A minibinder against an Aha1-like domain

The binder covers a mixed surface on the Activator of Hsp90 ATPase homologue 1/2-like C-terminal domain-containing protein, where a helix, several strands and their loops form an oily groove with polar edges. All structures and binding outcomes here come from calculation, not experiment.

Target: MSEPIVITRTFAASRERVFDAWTSPADFSTWFGTAAVDVPLDTLRMDVRVGGAWSAVMRLPDGGSIDWAGEYVELDRPSRIAMTMTDRPDQPAGEPLTVDLEEVAGGATRMTMTQRAGEFTPEQREMTMQGWGAFLDVMEGLVAPDGAGVGR

Starting binder: GEEEEERREEAMKIIERIRELIEEIKEASEDDEERRRELREEIIRLIIELYRIFRGRGDFFGFIVFIQILIYIEKGNYDEFFELLYNFVFNQ

Computed backbone of the complex, before any changes:
């Protein structure tokens, strides 16, 4: 039995704003794309309801793409999201990723993201946590009061 | 099996080529931005080829490591990116 990957980040934003970052197409396409890869908004489909599907096309630097898909398993706005995510939509998705949002001091939000790791080694788990950090860094800037592209 | 061993051997050839390109970047003049960009673009193409070789599990490991590697390349942290890349291939 392997332990899940648990990532905790605090955002200078309300739970509603962070929840919207995961469920608004404009926000999601922004942070689910780093400087290295792009998720064009017009490829993103999100039926944000329990049982709804989502899909996206991520463009790679060499001109190729990755097709993403999943579905929403739980939605308890503004506190919790459970959704599947796969880069192999021709195969069954794995266990859902879960996002729990808790209000903390100053109106900030502590997000706990939990992902089943399967049979990851400790090194693989650490690498996965570090890699998610890159996307979450973009989200942090996006939801902050004077974040890039939303401030002046 | 035999198919996995062939995949690993193919990946190791790509890794060695990437190491050679990193050495060329380190030897290039700091002012030769075009040469350094060309070498970086070739490394990126090889990294994407590696991702396609190891892609296939819905648990994100390959994708997340791939993104991390691309970010390290953009920062110019070639020794750290190479270590991540080697561990990604070795720990399959």
């Amino acid at each position: 039995m392997s332990e899940p990957i648990v990532i905790t980040r605090t955002f200078a934003a309300s739970r509603e704003r962070v929840f919207d970052a995961w469920t608004s197409p404009a926000d999601f396409s922004t942070w689910f794309g780093t400087a290295a890869v792009d998720v064009p908004l017009d490829t993103l489909r999100m039926d944000v309801r329990v049982g709804g599907a989502w899909s996206a096309v991520m463009r790679l630097p060499d001109g190729g793409s990755i097709d993403w898909a999943g579905e929403y398993v739980e939605l308890d706005r503004p506190s919790r999201i459970a959704m599947t995510m796969t880069d192999r939509p021709d195969q069954p998705a794995g266990e859902p990723l879960t996002v729990d949002l808790e209000e903390v001091a100053g109106g900030a939000t502590r997000m706990t993201m939990t992902q089943r790791a399967g049979e990851f080694t400790p090194e693989q788990r650490e690498m996965t946590m570090q890699g998610w950090g890159a996307f979450l860094d973009v989200m942090e800037g996006l939801v902050a009061p004077d974040g890039a592209g939303v401030g002046r | 099996g035999e198919e996995e061993e062939e995949r690993r051997e193919e990946a190791m050839k790509i890794i060695e080529r990437i190491r050679e390109l990193i050495e060329e970047i380190k030897e290039a003049s700091e002012d030769d931005e075009e040469r350094r960009r060309e070498l970086r673009e070739e490394i990126i193409r090889l990294i994407i080829e590696l991702y396609r070789i190891f892609r296939g599990r819905g648990d994100f490991f390959g994708f997340i490591v791939f993104i991390q590697i691309l970010i390290y390349i953009e920062k110019g942290n070639y020794d750290e990116f190479f270590e991540l890349l080697y561990n990604f291939v070795f720990n399959q």

The binder presents its second and third helices and the loop between them. Each step makes replacements in the binder and is compared with the reference, the best design so far.

Step 1. Valine 65 to alanine with phenylalanine 88 to proline leaves predicted binding about the same. The shorter Ala65 only grazes target Met127, while Pro88 settles against target Gln124, so a loss and a gain may cancel. The starting design remains the reference.

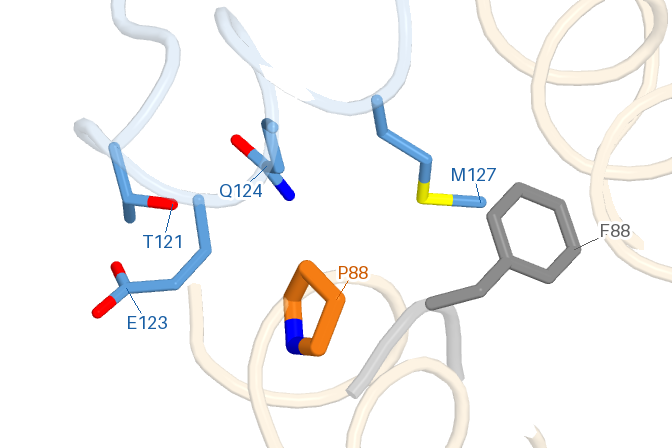
Phenylalanine 88 to proline near target Gln124 and Met127, with the old binder laid onto the new pose (old side chain gray, new orange, target residues blue). In every panel, a dashed line is a polar contact in that particular model; the text goes by what most predictions agree on, which may be fewer bonds.

Step 2. Isoleucine 64 to phenylalanine with glutamine 92 to asparagine is predicted to stabilize the complex. On the third helix, Phe64 keeps the isoleucine's contacts with target Thr128, Gly131 and Trp132 and also reaches Phe135. A glycine leaves a hollow on a helix surface, which a flat ring may fill well. Terminal Asn92 just brushes target Gln124, making the ring the likelier cause. Both replacements enter the reference.

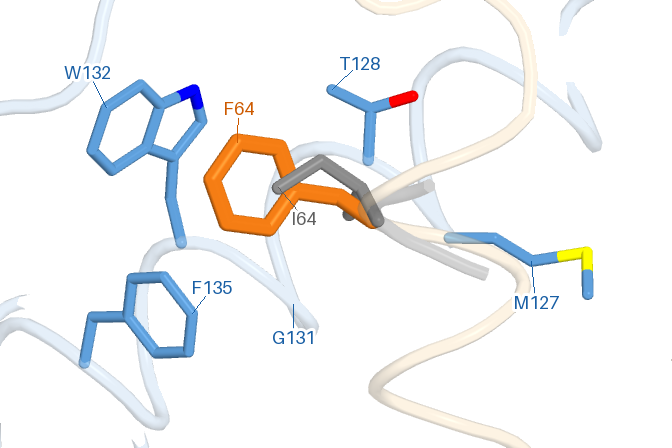
Isoleucine 64 to phenylalanine beside target Thr128, Gly131, Trp132 and Phe135.

Step 3. The calculation disfavors phenylalanine 64 to isoleucine with phenylalanine 88 to asparagine. Ile64 no longer reaches target Phe135, and position 88, on the fourth helix, moves from target Gln124 to Met127. A new hydrogen bond from binder Tyr72 to target Gln130 apparently does not compensate.

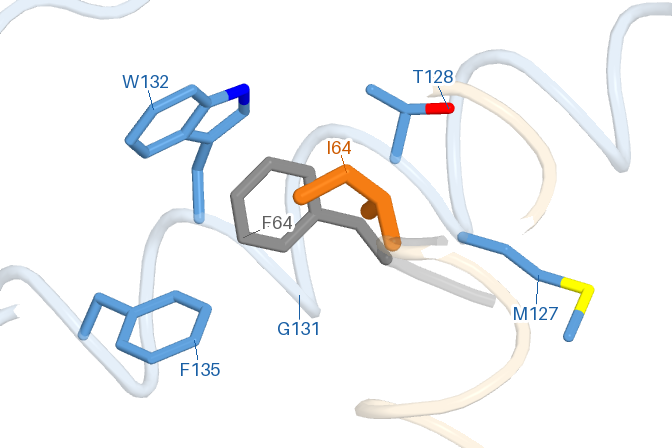
Phenylalanine 64 to isoleucine, with target Gly131, Trp132 and Phe135.

Step 4. Phenylalanine 63 to tyrosine with phenylalanine 64 to tyrosine is predicted to bind worse. Binder Phe63 nestles among target Met58, Ile66, Trp68 and Phe135, whereas Tyr63 leaves them and merely skims Asp87. Tyr64 retains target Thr128 and Trp132 but loses Gly131 and Phe135. Hydroxyls are costly to bury without partners, which may explain the retreat.

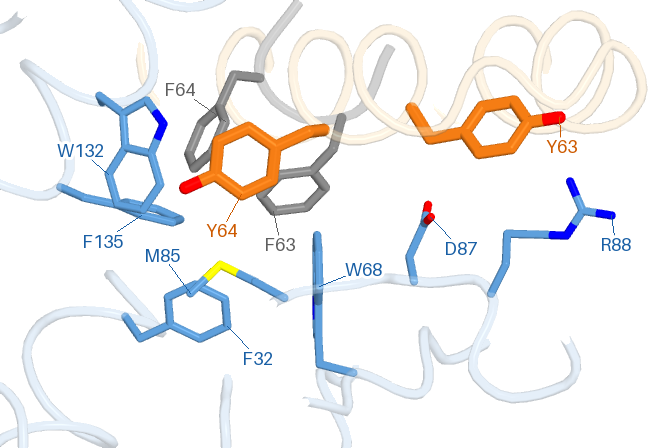
Phenylalanines 63 and 64 to tyrosine, with target Trp68, Asp87, Trp132 and Phe135.

Step 5. Together, isoleucine 44 to alanine, phenylalanine 66 to tryptophan and glutamine 68 to histidine are predicted to destabilize the complex. His68 adds hydrogen bonds to target Gln130 and the Gly131 backbone. However, Ala44 lets go of target Pro61 and Trp66 of target Leu60, and the lost hydrophobic packing probably outweighs the polar gain.

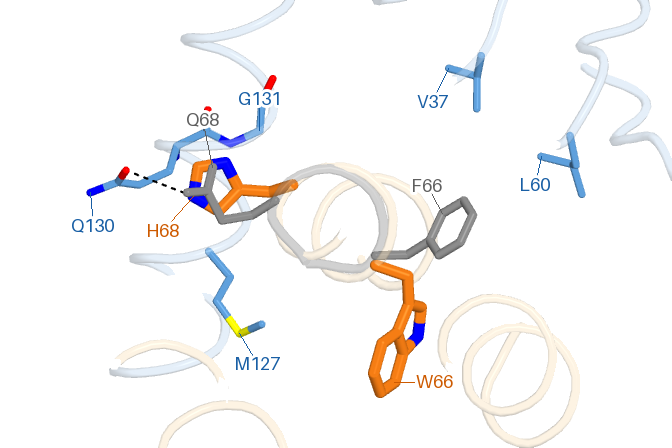
Glutamine 68 to histidine and phenylalanine 66 to tryptophan, with target Leu60, Gln130 and Gly131.

Step 6. Isoleucine 44 to serine with phenylalanine 64 to arginine is strongly disfavored by the calculation. The binder cannot be placed reliably, so new contacts are unknown. A charge where the ring met target Trp132 and Phe135 is a plausible cause, although serine also removes the hydrophobic partner of target Pro61.

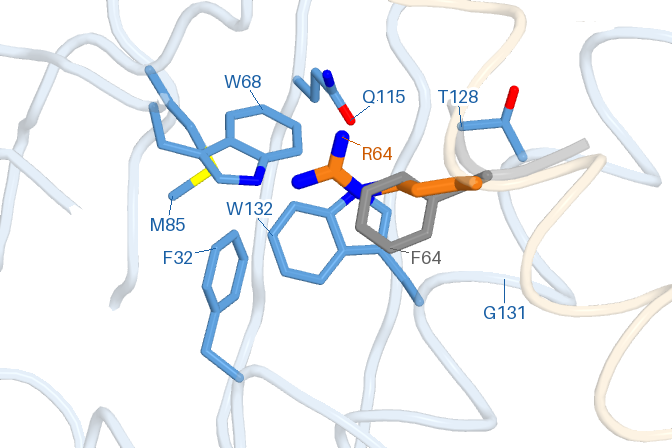
Phenylalanine 64 to arginine, with target Trp68, Thr128, Gly131 and Trp132.

Step 7. With phenylalanine 64 to valine and asparagine 92 to tyrosine, the design is predicted to bind worse. Tyr92, like the asparagine, hardly meets target Gln124. Val64 holds target Thr128, Gly131 and Trp132 but falls short of Phe135, again suggesting that hydrophobicity needs sufficient reach here.

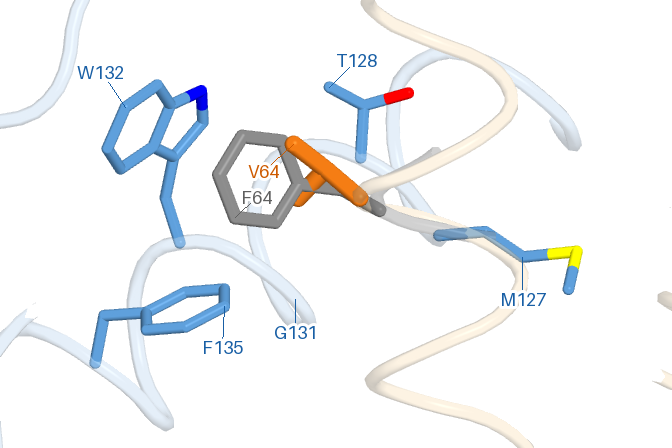
Phenylalanine 64 to valine, with target Thr128, Trp132 and Phe135.

Step 8. Arginine 55 to tyrosine with phenylalanine 60 to glutamate is predicted to destabilize the complex. In the binder's loop, Tyr55 removes a positive charge beside target Arg88 and hydrogen bonds to that residue and the Asp87 backbone. But Glu60 abandons the ring's pocket of target Trp68, Met85 and Gln115 for Phe120. The pose shifts, and binder Phe66 takes over target Ile66 from Phe63. The emptied pocket seems the likelier problem.

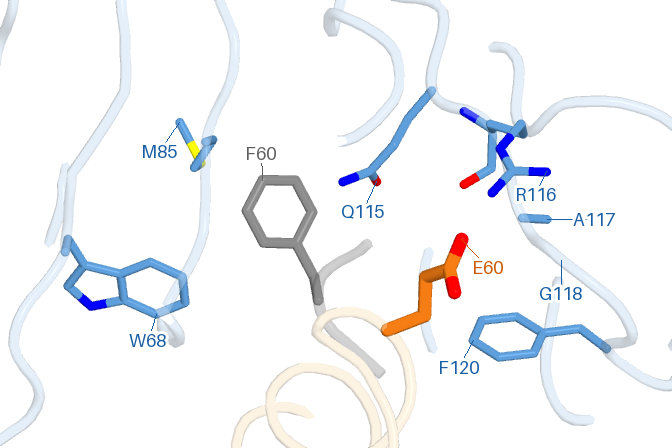
Phenylalanine 60 to glutamate, with target Trp68, Met85, Gln115 and Phe120.

Step 9. The calculation favors isoleucine 44 to phenylalanine with phenylalanine 61 to lysine. Phe44, on the second helix, still rests on target Pro61. Lys61, in the loop, keeps target Phe120 and adds Gln124, and its charge may suit the nearby Glu119. Binder Gly58 gains a backbone hydrogen bond to target Thr86 and Phe64 reaches target Met127. Against that, binder Asp59 nears the like charge of Glu119, and some packing along the target helix is lost. The contacts do not single out either replacement, and both join the reference.

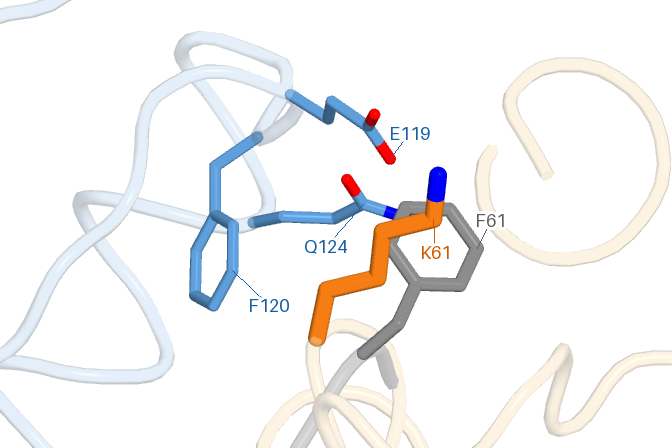
Phenylalanine 61 to lysine beside target Glu119, Phe120 and Gln124.

Step 10. Arginine 45 to leucine, arginine 55 to leucine and phenylalanine 63 to tyrosine are predicted to bind far worse. No dependable pose emerges. The arginines lay by target Asp62 and Arg88, respectively. Tyr63 again brings a hydroxyl to an oily site, but its share of the damage cannot be separated.

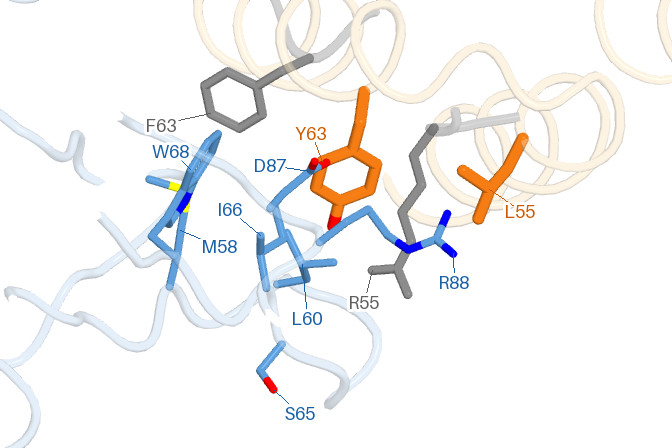
Phenylalanine 63 to tyrosine and arginine 55 to leucine, with target Met58, Ile66, Trp68 and Arg88.

Step 11. Lysine 13 to glutamate with aspartate 59 to proline is disfavored by the calculation. Position 13, on the first helix, stays clear of the target. Pro59 removes the like charge near target Glu119 but only skirts Thr86, Asp87 and Gly94. Binder Gly58 loses its hydrogen bond to Thr86 and Phe60 its contact with Asp87, suggesting that proline's rigid backbone distorts the loop.

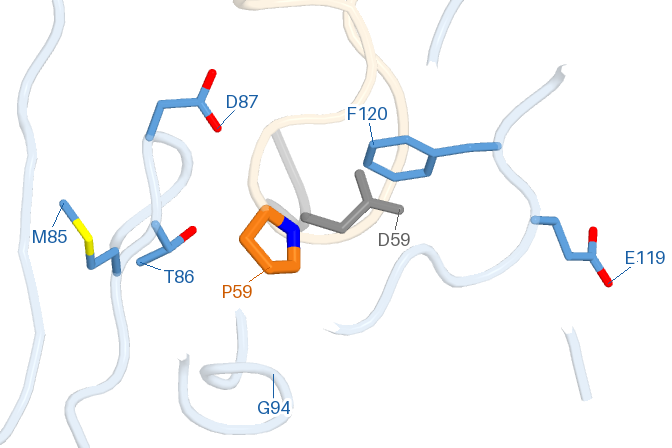
Aspartate 59 to proline, with target Thr86, Asp87, Gly94 and Glu119.

Step 12. Tyrosine 51 to histidine with phenylalanine 60 to leucine is predicted to destabilize the complex greatly. His51, on the second helix, preserves the packing on target Ile66 and the hydrogen bond to Asp87. Leu60 keeps target Trp68 and Met85 but loses Asp87, Gln115 and Trp132, and binder Gly58 releases target Thr86. Leucine probably underfills the pocket.

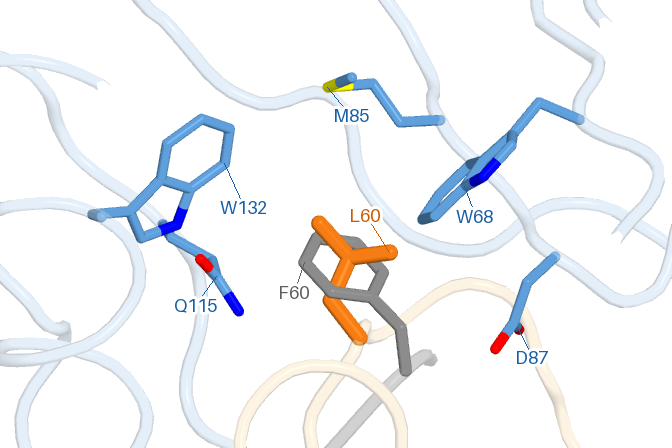
Phenylalanine 60 to leucine, with target Trp68, Met85, Gln115 and Trp132.

Step 13. The calculation strongly disfavors tyrosine 51 to arginine, arginine 57 to lysine and phenylalanine 64 to tyrosine. The binder's placement becomes uncertain. Loop residue Arg57 only grazed target Arg88 and Gln91, so suspicion falls on removing the ring beside target Ile66 or adding a hydroxyl near Trp132.

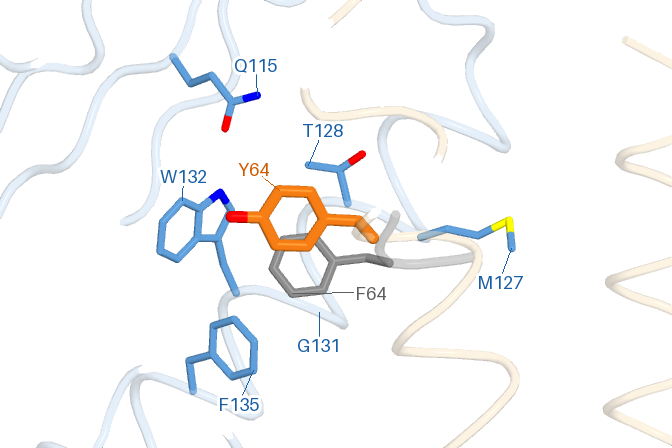
Phenylalanine 64 to tyrosine, with target Thr128, Gly131, Trp132 and Phe135.

Step 14. Tyrosine 51 to threonine with glycine 58 to histidine is predicted to bind much worse. There is no trustworthy pose to inspect. Threonine is probably too short to bridge target Ile66 and Asp87, and histidine may not allow the backbone shape that lets glycine bond to target Thr86.

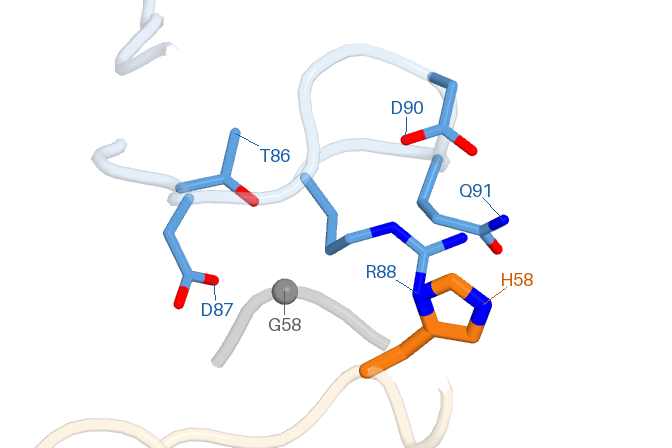
Glycine 58 to histidine near target Thr86, Asp87 and Arg88, with the variant laid onto the earlier design's pose.

Step 15. Arginine 52 to phenylalanine, valine 65 to isoleucine and glutamine 68 to phenylalanine are predicted to stabilize the complex. Phe52 trades a hydrogen bond to the target's Ser65 backbone for packing on Leu60. Ile65 extends beyond target Gln124 and Met127 to Phe120 and Thr128, while Phe68 lies across Met127 and Gln130. Binder Lys61 now hydrogen bonds to the target's Glu119 backbone, and binder Asp59 is no longer near that charge. Broader hydrophobic coverage plausibly explains the gain, and all three are kept.

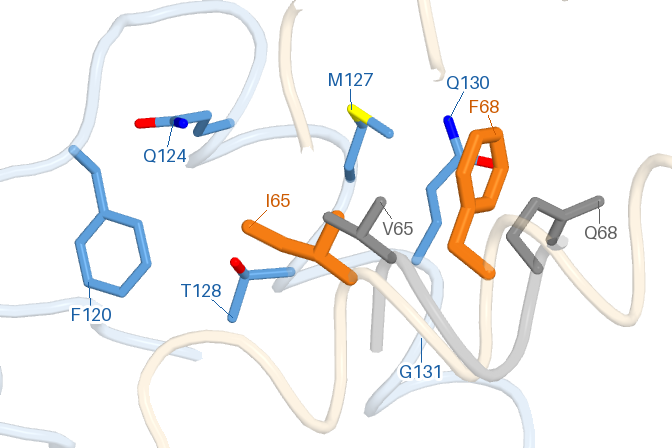
Valine 65 to isoleucine and glutamine 68 to phenylalanine, with target Phe120, Met127, Thr128 and Gln130.

This design, combining steps 2, 9 and 15, is the best of the run. It is predicted to bind far better than the start, with a confidently modelled interface.

Final binder: GEEEEERREEAMKIIERIRELIEEIKEASEDDEERRRELREEIFRLIIELYFIFRGRGDFKGFFIFIFILIYIEKGNYDEFFELLYNFVFNN

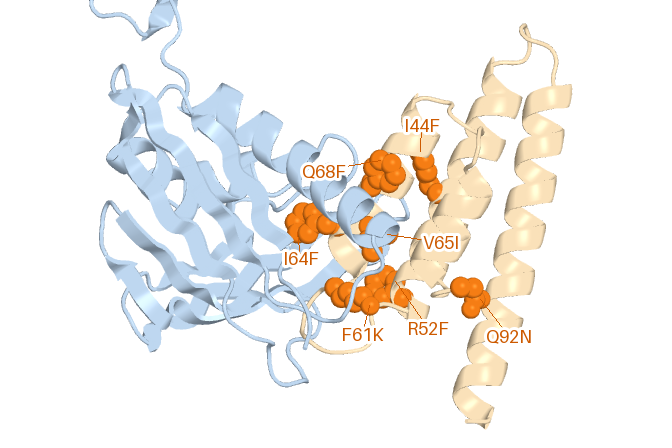
The final complex, target pale blue and binder pale orange, with side chains that differ from the start as orange spheres.

The predictions favor a core of phenylalanines at binder positions 60, 63 and 64, covering target Trp68, Met85, Ile66, Trp132 and Phe135. Around it, they favor hydrophobic side chains at binder 48, 52 and 66 against target Leu60, and at 65 and 68 against Met127. At the rim, the favored design has binder Tyr51 bonding to target Asp87, Gly58 to Thr86 and Lys61 to the Glu119 backbone. Designs with smaller, charged or hydroxyl-bearing side chains in the core are disfavored, as are those with proline at 59 or histidine at 58, even where some gain hydrogen bonds. Because replacements always come in groups, these preferences for individual positions remain inferences.